# Shaping a nanobody against a Bacteroides AraC regulator

An arginine sits on a strand near the end of our target's sequence, offering a binder a charged tip, a long stem to lean on and a backbone to pair with. The target is an AraC family transcriptional regulator from Bacteroides, possibly just one domain of it, and the binder is a nanobody. Every structure and binding effect here is computed rather than measured.

Target: MKRYASHFLFLPGHGCLKQYVVEMDEGQGASRVFPLTEEVENTEWLPGVIVLLPFEEAHLGQETVGLSFDKCHNILTAVPPGIEEELPYLVPWLFSPFDFTTMQPGAGTQRKLLQ

Starting nanobody: EVQLVESGGGLVQPGRSLTLSCAASGFTISDNLVGWYRQAPGKQRELVAAIIQTYIYYADSVKGRFTISRDNAKNSIYLQMNSLRPEDTALYYCAIRPVQGIYVPGKRNIVYWGQGTQVTVSS

Structure prediction before any mutation:
Amino acid sequence: MKRYASHFLFLPGHGCLKQYVVEMDEGQGASRVFPLTEEVENTEWLPGVIVLLPFEEAHLGQETVGLSFDKCHNILTAVPPGIEEELPYLVPWLFSPFDFTTMQPGAGTQRKLLQ
Amino acid sequence: EVQLVESGGGLVQPGRSLTLSCAASGFTISDNLVGWYRQAPGKQRELVAAIIQTYIYYADSVKGRFTISRDNAKNSIYLQMNSLRPEDTALYYCAIRPVQGIYVPGKRNIVYWGQGTQVTVSS
């Protein structure tokens, strides 16, 4: 079990959650997302934005990636309804460095799949 | 120049096994999405198995029978195919998708394909 946190957790199509933890099952998708607090242990802090993207469909077998950060400026106050059912099919990608004044990737932003 | 060379295909009876290999050159397979696709005559190419880091995907039709693996030191990808069935008959391709690194909004990742190796399972 691994836990990651970043400045924002971006849920494409919804918005960004400020300083949330993504908890991962080994070799599987996400199991939980929840706010980062001082009581949360075993969490790696990674500056940037973590994006939850489908593992099995859009990024394994397709040449097109329709990822848009247009909604990243929409700061959510809670996890949207229904996201928990999707988590097992999502994997975390770190986008860093990130432009927090525009809430968009900047020149030189890199993407890395977290394990 | 990126090159992918598949080998290990052939004609086999149902229930037998084959191991496919894909040797990559001009590109490092570590930290990239690598996988096996297949295309039967008259059908669309389909993803069979893929691996990136610790994440592994198998199509439902091959789960429990096929195993993908890689050897980063040899820059090679393998597909162990057990309990072969006639419906597994297809041209099998390895592919590398460089999905990590510099992100350019709206740009598609280039996929590098091999020439393919034929697997024929004949009853």

Numbering runs sequentially along each chain, not by an antibody scheme. Each step applies two swaps to the incumbent, the best nanobody so far, in its binding loops CDR2 or CDR3.

## Step 1: Gln100Tyr and Ile102Asn

In CDR3, Gln100 rests on target Lys112 and hydrogen-bonds to target Leu113's backbone, while Ile102 touches target Gln110. Predicted affinity is much lower after the swaps, and no reliable pose emerges. The ring may fit poorly along the strand, or polar asparagine may sacrifice useful packing.

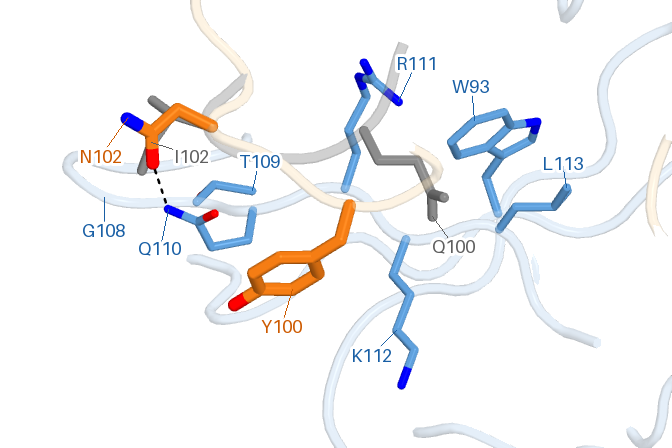
Gln100Tyr and Ile102Asn near target Gln110, Lys112 and Leu113, with old side chains gray, new ones orange and target residues blue. Throughout, dashed lines are the polar contacts of just the one model drawn; the discussion ignores those that don't recur across predictions.

## Step 2: Gln53Tyr and Ile102Leu

Gln53 in CDR2 touches only target Gln115, and Ile102 lies against target Gln110. The modelled interaction gets stronger, making this the incumbent.

Tyr53 spreads across target Leu113, Leu114 and Gln115. Leu102 meets target Gly108 and makes a backbone hydrogen bond with target Gln110, and binder Ile56 gains one with target Gln28. The ring's broader coverage plausibly helps, though either swap could be responsible.

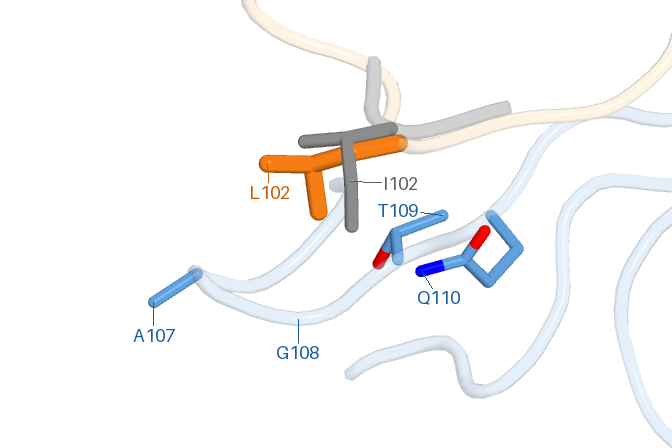
Ile102Leu beside target Gly108 and Gln110.

## Step 3: Ile52Val and Tyr53Met

Ile52 contacts target Phe55 and Leu113, and neighboring Tyr53 covers the target's last three residues. This pair lowers predicted affinity.

Val52 keeps only target Phe55, and Met53 only target Gln115. Binder Tyr55 also loses its hold on target Met24, Leu113 and Leu114. Trimming CDR2 seems to loosen a whole hydrophobic cluster.

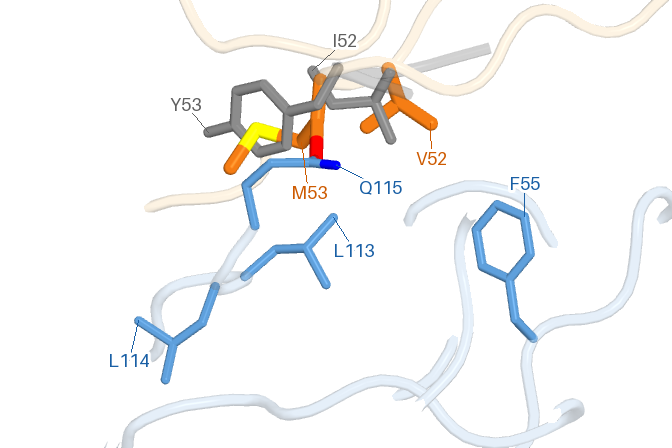
Ile52Val and Tyr53Met with target Phe55, Leu113, Leu114 and Gln115.

## Step 4: Tyr53Gln and Asn109Ser

Tyr53 lies along the target's tail, while Asn109 in CDR3 touches target Gly61 and hydrogen-bonds to target Arg111, our opening arginine. The result is a weaker modelled interaction.

Gln53 touches target Gln115 and bonds to target Leu113's backbone, Ser109 bonds to target Gly61's backbone, and binder Tyr103 slips off target Arg111. The new hydrogen bonds may not repay the lost aromatic packing.

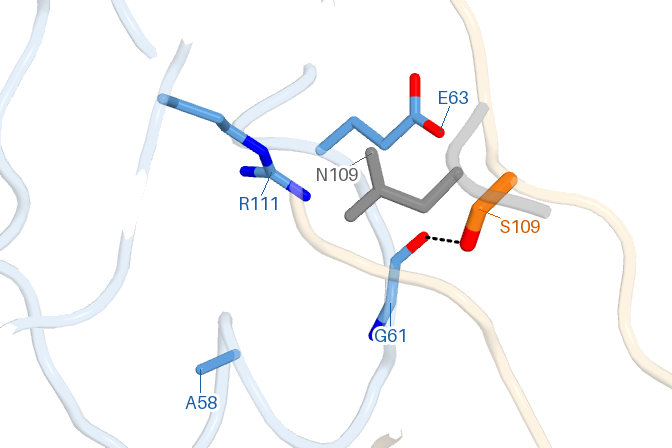
Asn109Ser near target Gly61 and Arg111.

## Step 5: Pro98Glu and Val104Ile

Within CDR3, Pro98 only grazes target Arg111, and Val104 has no lasting target contact. Predicted affinity is higher, so both swaps carry forward.

Neither new residue touches more than the old one, leaving the gain unexplained by direct contacts. Nearby, binder Val99 shifts its backbone hydrogen bond from target Leu113 to Arg111, and binder Gln100 bonds to that leucine's backbone. Removing proline's constraint might let the loop resettle.

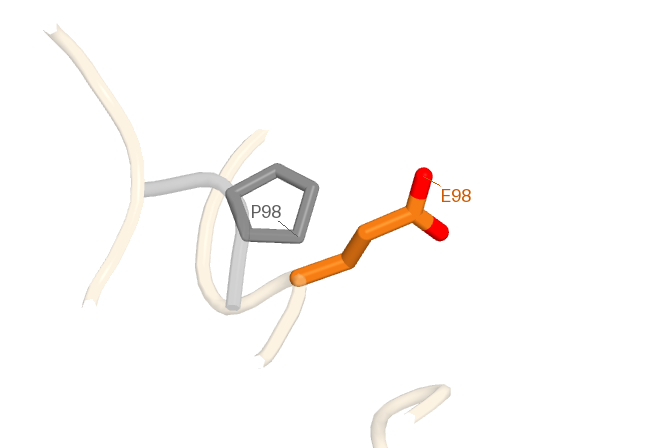
Pro98Glu, with no target residue close enough to draw.

## Step 6: Tyr55Phe and Ile56Met

Binder Tyr55 nestles among target Met24, Gln28, Phe55, Val91 and Leu113 and hydrogen-bonds to target Leu114's backbone. Ile56 has a backbone bond with target Gln28. With these CDR2 swaps, the modelled interaction weakens.

The new phenylalanine keeps only target Phe55, Val91 and Leu113, and Met56 finds no steady partner. The tyrosine hydroxyl probably helps pin the ring in place.

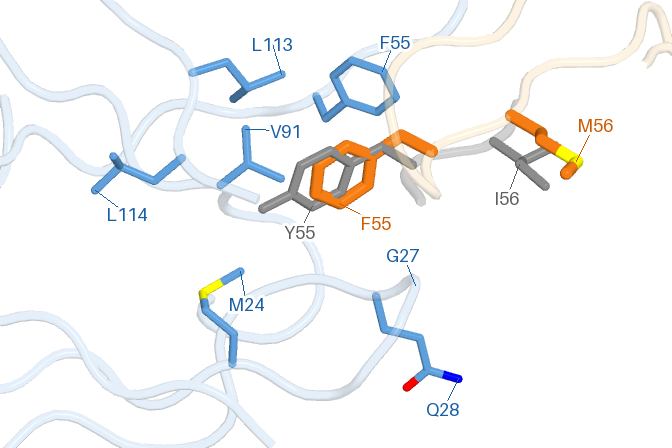
Tyr55Phe and Ile56Met among target Met24, Gln28, Phe55 and Leu114.

## Step 7: Val99Tyr and Gly106Leu

Val99 sits against target Trp93 and makes a backbone bond with target Arg111. Farther along CDR3, Gly106 pairs backbones with target Val65. Predicted affinity comes out far lower, with no dependable pose. Both swaps add bulk, which could crowd the tryptophan or distort the loop at its glycine.

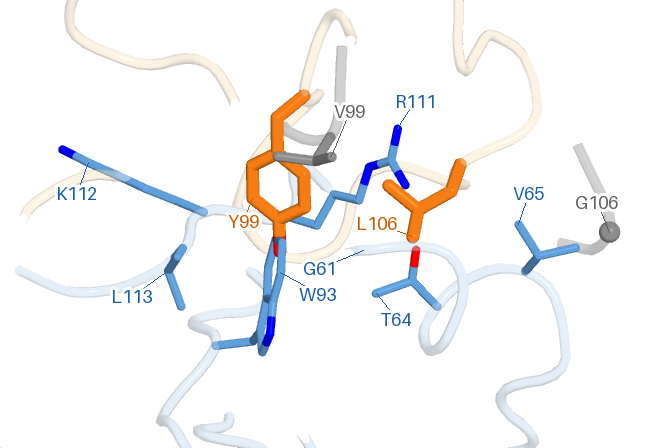
Val99Tyr and Gly106Leu laid onto the incumbent's pose, near target Val65 and Trp93.

## Step 8: Arg97Tyr and Asn109Ser

Arg97, early in CDR3, merely brushes target His59 and Leu60, and Asn109 hydrogen-bonds to target Arg111. A stronger modelled interaction makes this variant the incumbent.

Tyr97 lies against target Gly61, while Ser109 hydrogen-bonds with that glycine's backbone and with target Gln62. Binder Glu98 gains a backbone bond with target Arg111, and binder Arg108 reaches target Gln62. Together the swaps appear to secure the loop around target Gly61. Serine also featured in step 4, so a losing pair need not condemn both members.

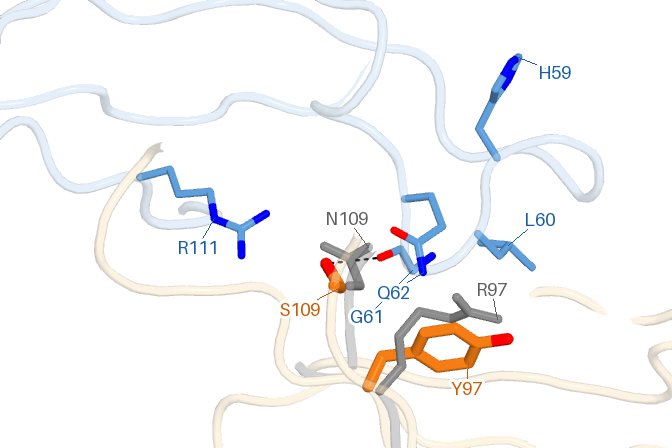
Arg97Tyr and Asn109Ser around target Leu60, Gly61 and Gln62.

## Step 9: Tyr53Ala and Leu102Ile

Tyr53 now covers target Leu113 and Gln115, and Leu102 engages target Gly108 and Gln110. Here predicted affinity is much lower.

Ala53 reaches only target Gln115. Ile102 touches both of leucine's partners but lacks its backbone hydrogen bond. As in steps 3 and 4, removing the ring at binder position 53 is a likely cost.

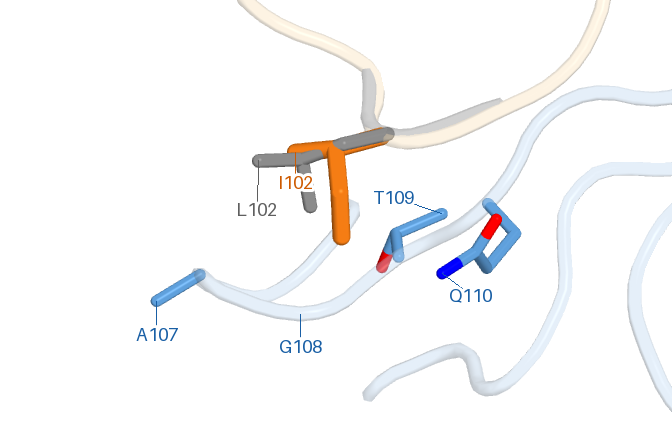
Leu102Ile next to target Gly108 and Gln110.

## Step 10: Val99Ile and Tyr103Ile

Val99 fits against target Gly61 and Trp93. Tyr103, also in CDR3, occupies a pocket of target Phe69, Phe95, Pro105 and Arg111, bonding to the backbones of target Leu67 and Thr109. The modelled interaction gets far weaker, and the pose becomes uncertain. Isoleucine probably cannot fill the pocket like a flat ring, and may also be too large at position 99.

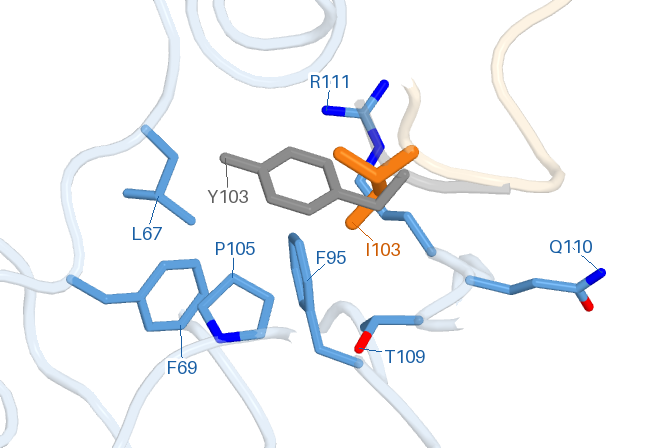
Tyr103Ile among target Phe69, Phe95, Pro105 and Arg111.

## Step 11: Tyr97Phe and Tyr103Thr

Tyr97 leans on target Gly61, and Tyr103 sits beside target Phe69 and Phe95. Replacing them leaves predicted affinity much lower, without a trustworthy pose. One swap removes just a hydroxyl and the other a whole ring, so an underfilled pocket is the likelier cause.

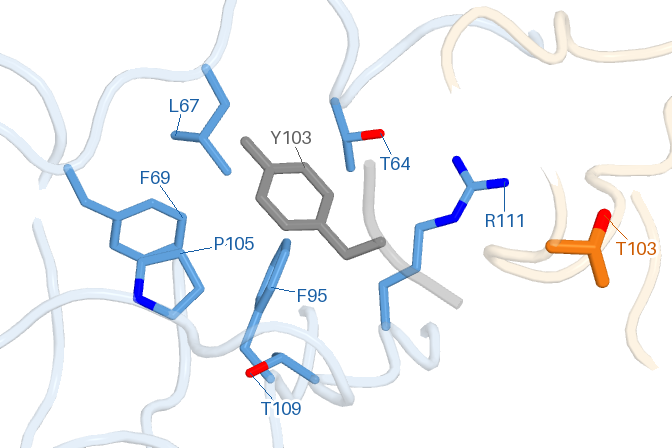
Tyr103Thr laid onto the incumbent's pose, near target Phe69 and Phe95.

## Step 12: Gly101Asp and Ser109Thr

In CDR3, Gly101 pairs backbones with target Arg111, and Ser109 bonds with target Gly61 and Gln62. The modelled interaction weakens sharply.

Asp101 keeps the pairing and touches target Gln110, while Thr109 loses target Gln62. Binder Glu98 and Val99 lose their backbone bonds with target Arg111, though Gln100 gains one. A side chain at position 101 may push the loop out of alignment.

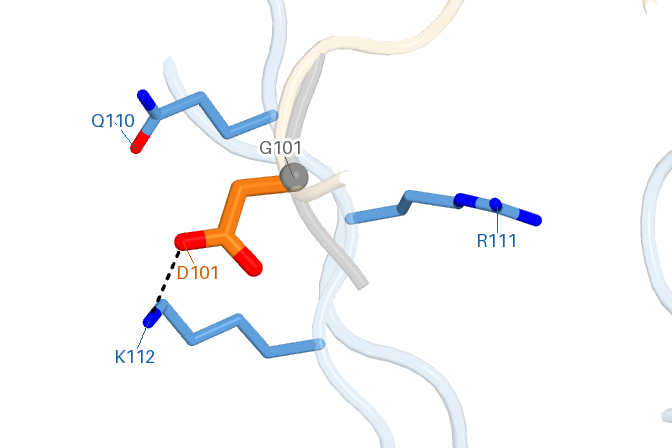
Gly101Asp beside target Gln110, Arg111 and Lys112.

## Step 13: Gly101Leu and Tyr103Trp

Gly101 lies along target Arg111's backbone, and Tyr103 rests against the same arginine. Predicted affinity is far lower with the larger pair.

Trp103 retains the pocket contacts but hydrogen-bonds to target Thr64 instead of Leu67. Leu101 touches target Gln110, and the bonds around target Arg111 shift just as in step 12. The same disturbance from acidic and greasy side chains suggests that position 101 needs glycine's small size or flexibility.

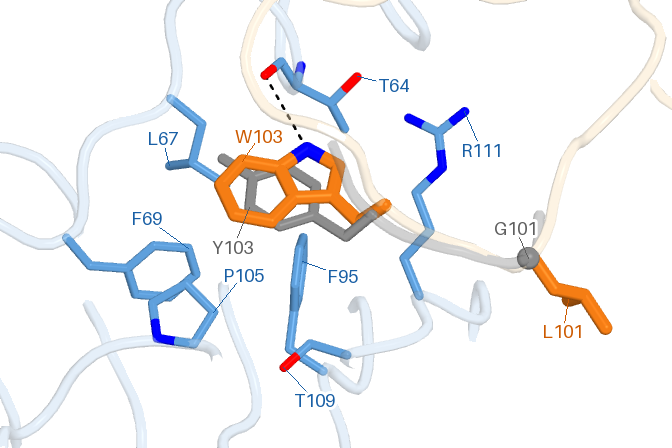
Gly101Leu and Tyr103Trp with target Thr64, Phe69, Phe95 and Arg111.

## Step 14: Ile52Trp and Gln100Arg

Ile52 is tucked against target Phe55 and Leu113, and Gln100 contacts target Lys112 and Leu113. The variant has a much weaker modelled interaction and cannot be placed reliably. Tryptophan may overfill the CDR2 cluster, and arginine may be repelled by the target's lysine.

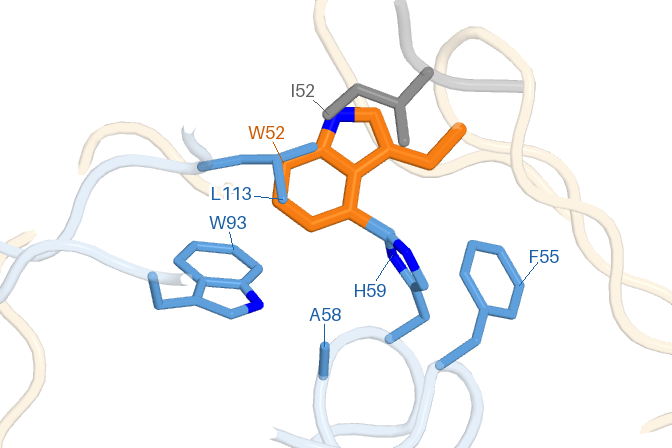
Ile52Trp near target Phe55, Trp93 and Leu113.

## Step 15: Thr54Tyr and Val99Tyr

Thr54 in CDR2 skims target Gln28, while Val99 meets target Gly61, Trp93 and Arg111. Much lower predicted affinity follows, with no settled pose. Every variant that enlarges Val99 fares this way, suggesting tight space, although none changes it alone.

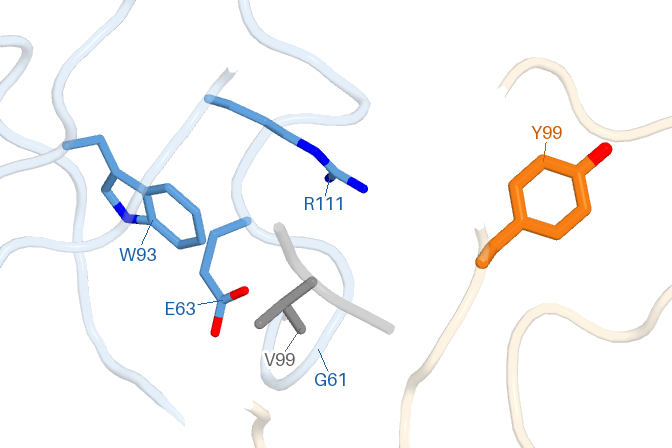
Val99Tyr laid onto the incumbent's pose, beside target Gly61 and Trp93.

## Step 16: Tyr97Arg and Arg108Pro

Tyr97 covers target Gly61, and Arg108, later in CDR3, lies against target Gln62 and Val65. The modelled interaction gets weaker.

Arg97 touches target Leu60 and Gly61, but Pro108 keeps only target Val65. Backbone bonds also vanish between binder Ser109 and target Gln62, and between binder Glu98 and target Arg111. Much of step 8's added grip seems undone.

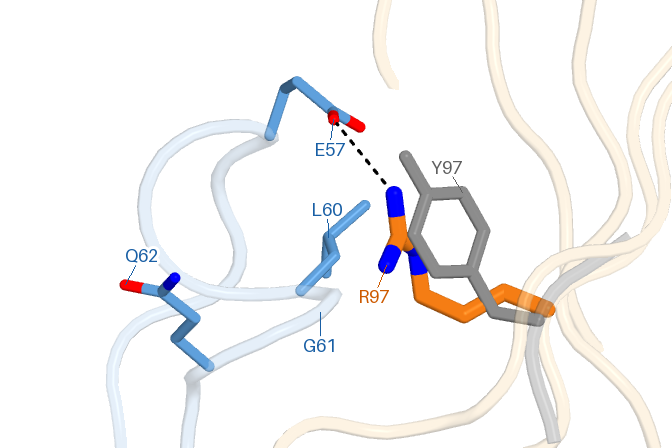
Tyr97Arg near target Leu60, Gly61 and Gln62.

## Step 17: Lys107Pro and Ser109Ile

Lys107 in CDR3 hardly reaches target Val65, whereas Ser109 hydrogen-bonds with target Gly61 and Gln62. Predicted affinity ends up far lower, and no convincing pose appears. Isoleucine lacks serine's hydroxyl and proline restricts the backbone, so either could unseat this stretch.

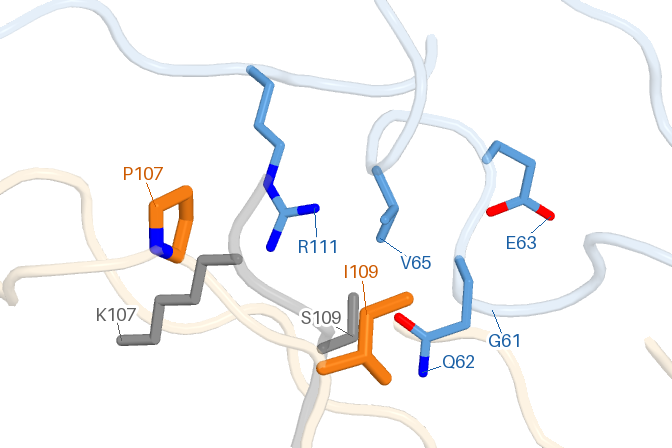
Lys107Pro and Ser109Ile laid onto the incumbent's pose, near target Gly61, Gln62 and Val65.

## What this target wants from a binder

The best design overall is the incumbent from step 8, carrying Gln53Tyr, Arg97Tyr, Pro98Glu, Ile102Leu, Val104Ile and Asn109Ser. Its predicted affinity is much higher than the starting nanobody's, and its interface is modelled with confidence.

Final nanobody: EVQLVESGGGLVQPGRSLTLSCAASGFTISDNLVGWYRQAPGKQRELVAAIIYTYIYYADSVKGRFTISRDNAKNSIYLQMNSLRPEDTALYYCAIYEVQGLYIPGKRSIVYWGQGTQVTVSS

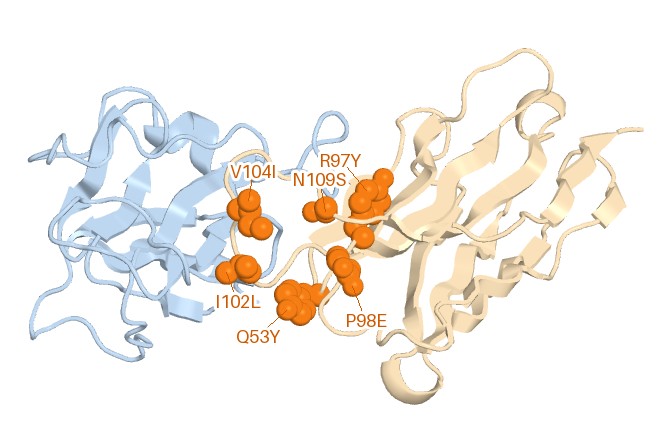
The final complex, with the target pale blue, the binder pale orange and side chains that differ from the start as orange spheres.

Because swaps come in pairs, preferences at single positions remain inferences. In CDR2, the predictions favor a hydrophobic cluster around target Phe55 and Leu113: medium-sized Ile52, an aromatic ring at 53, and Tyr55 with its hydroxyl.

In CDR3, they favor a backbone that runs closely along target Arg111's strand, with compact Val99 against target Trp93, Gln100 and Gly101 supplying hydrogen bonds, Leu102 beside target Gly108, and Tyr103 in the aromatic pocket. Binder Tyr97, Arg108 and small, polar Ser109 hold the loop around target Gly61 and Gln62.

The predictions argue against adding bulk at binder positions 99 and 101, resizing Ile52, removing the rings at 53 and 103, putting proline at 107 or 108, and placing threonine or isoleucine at 109.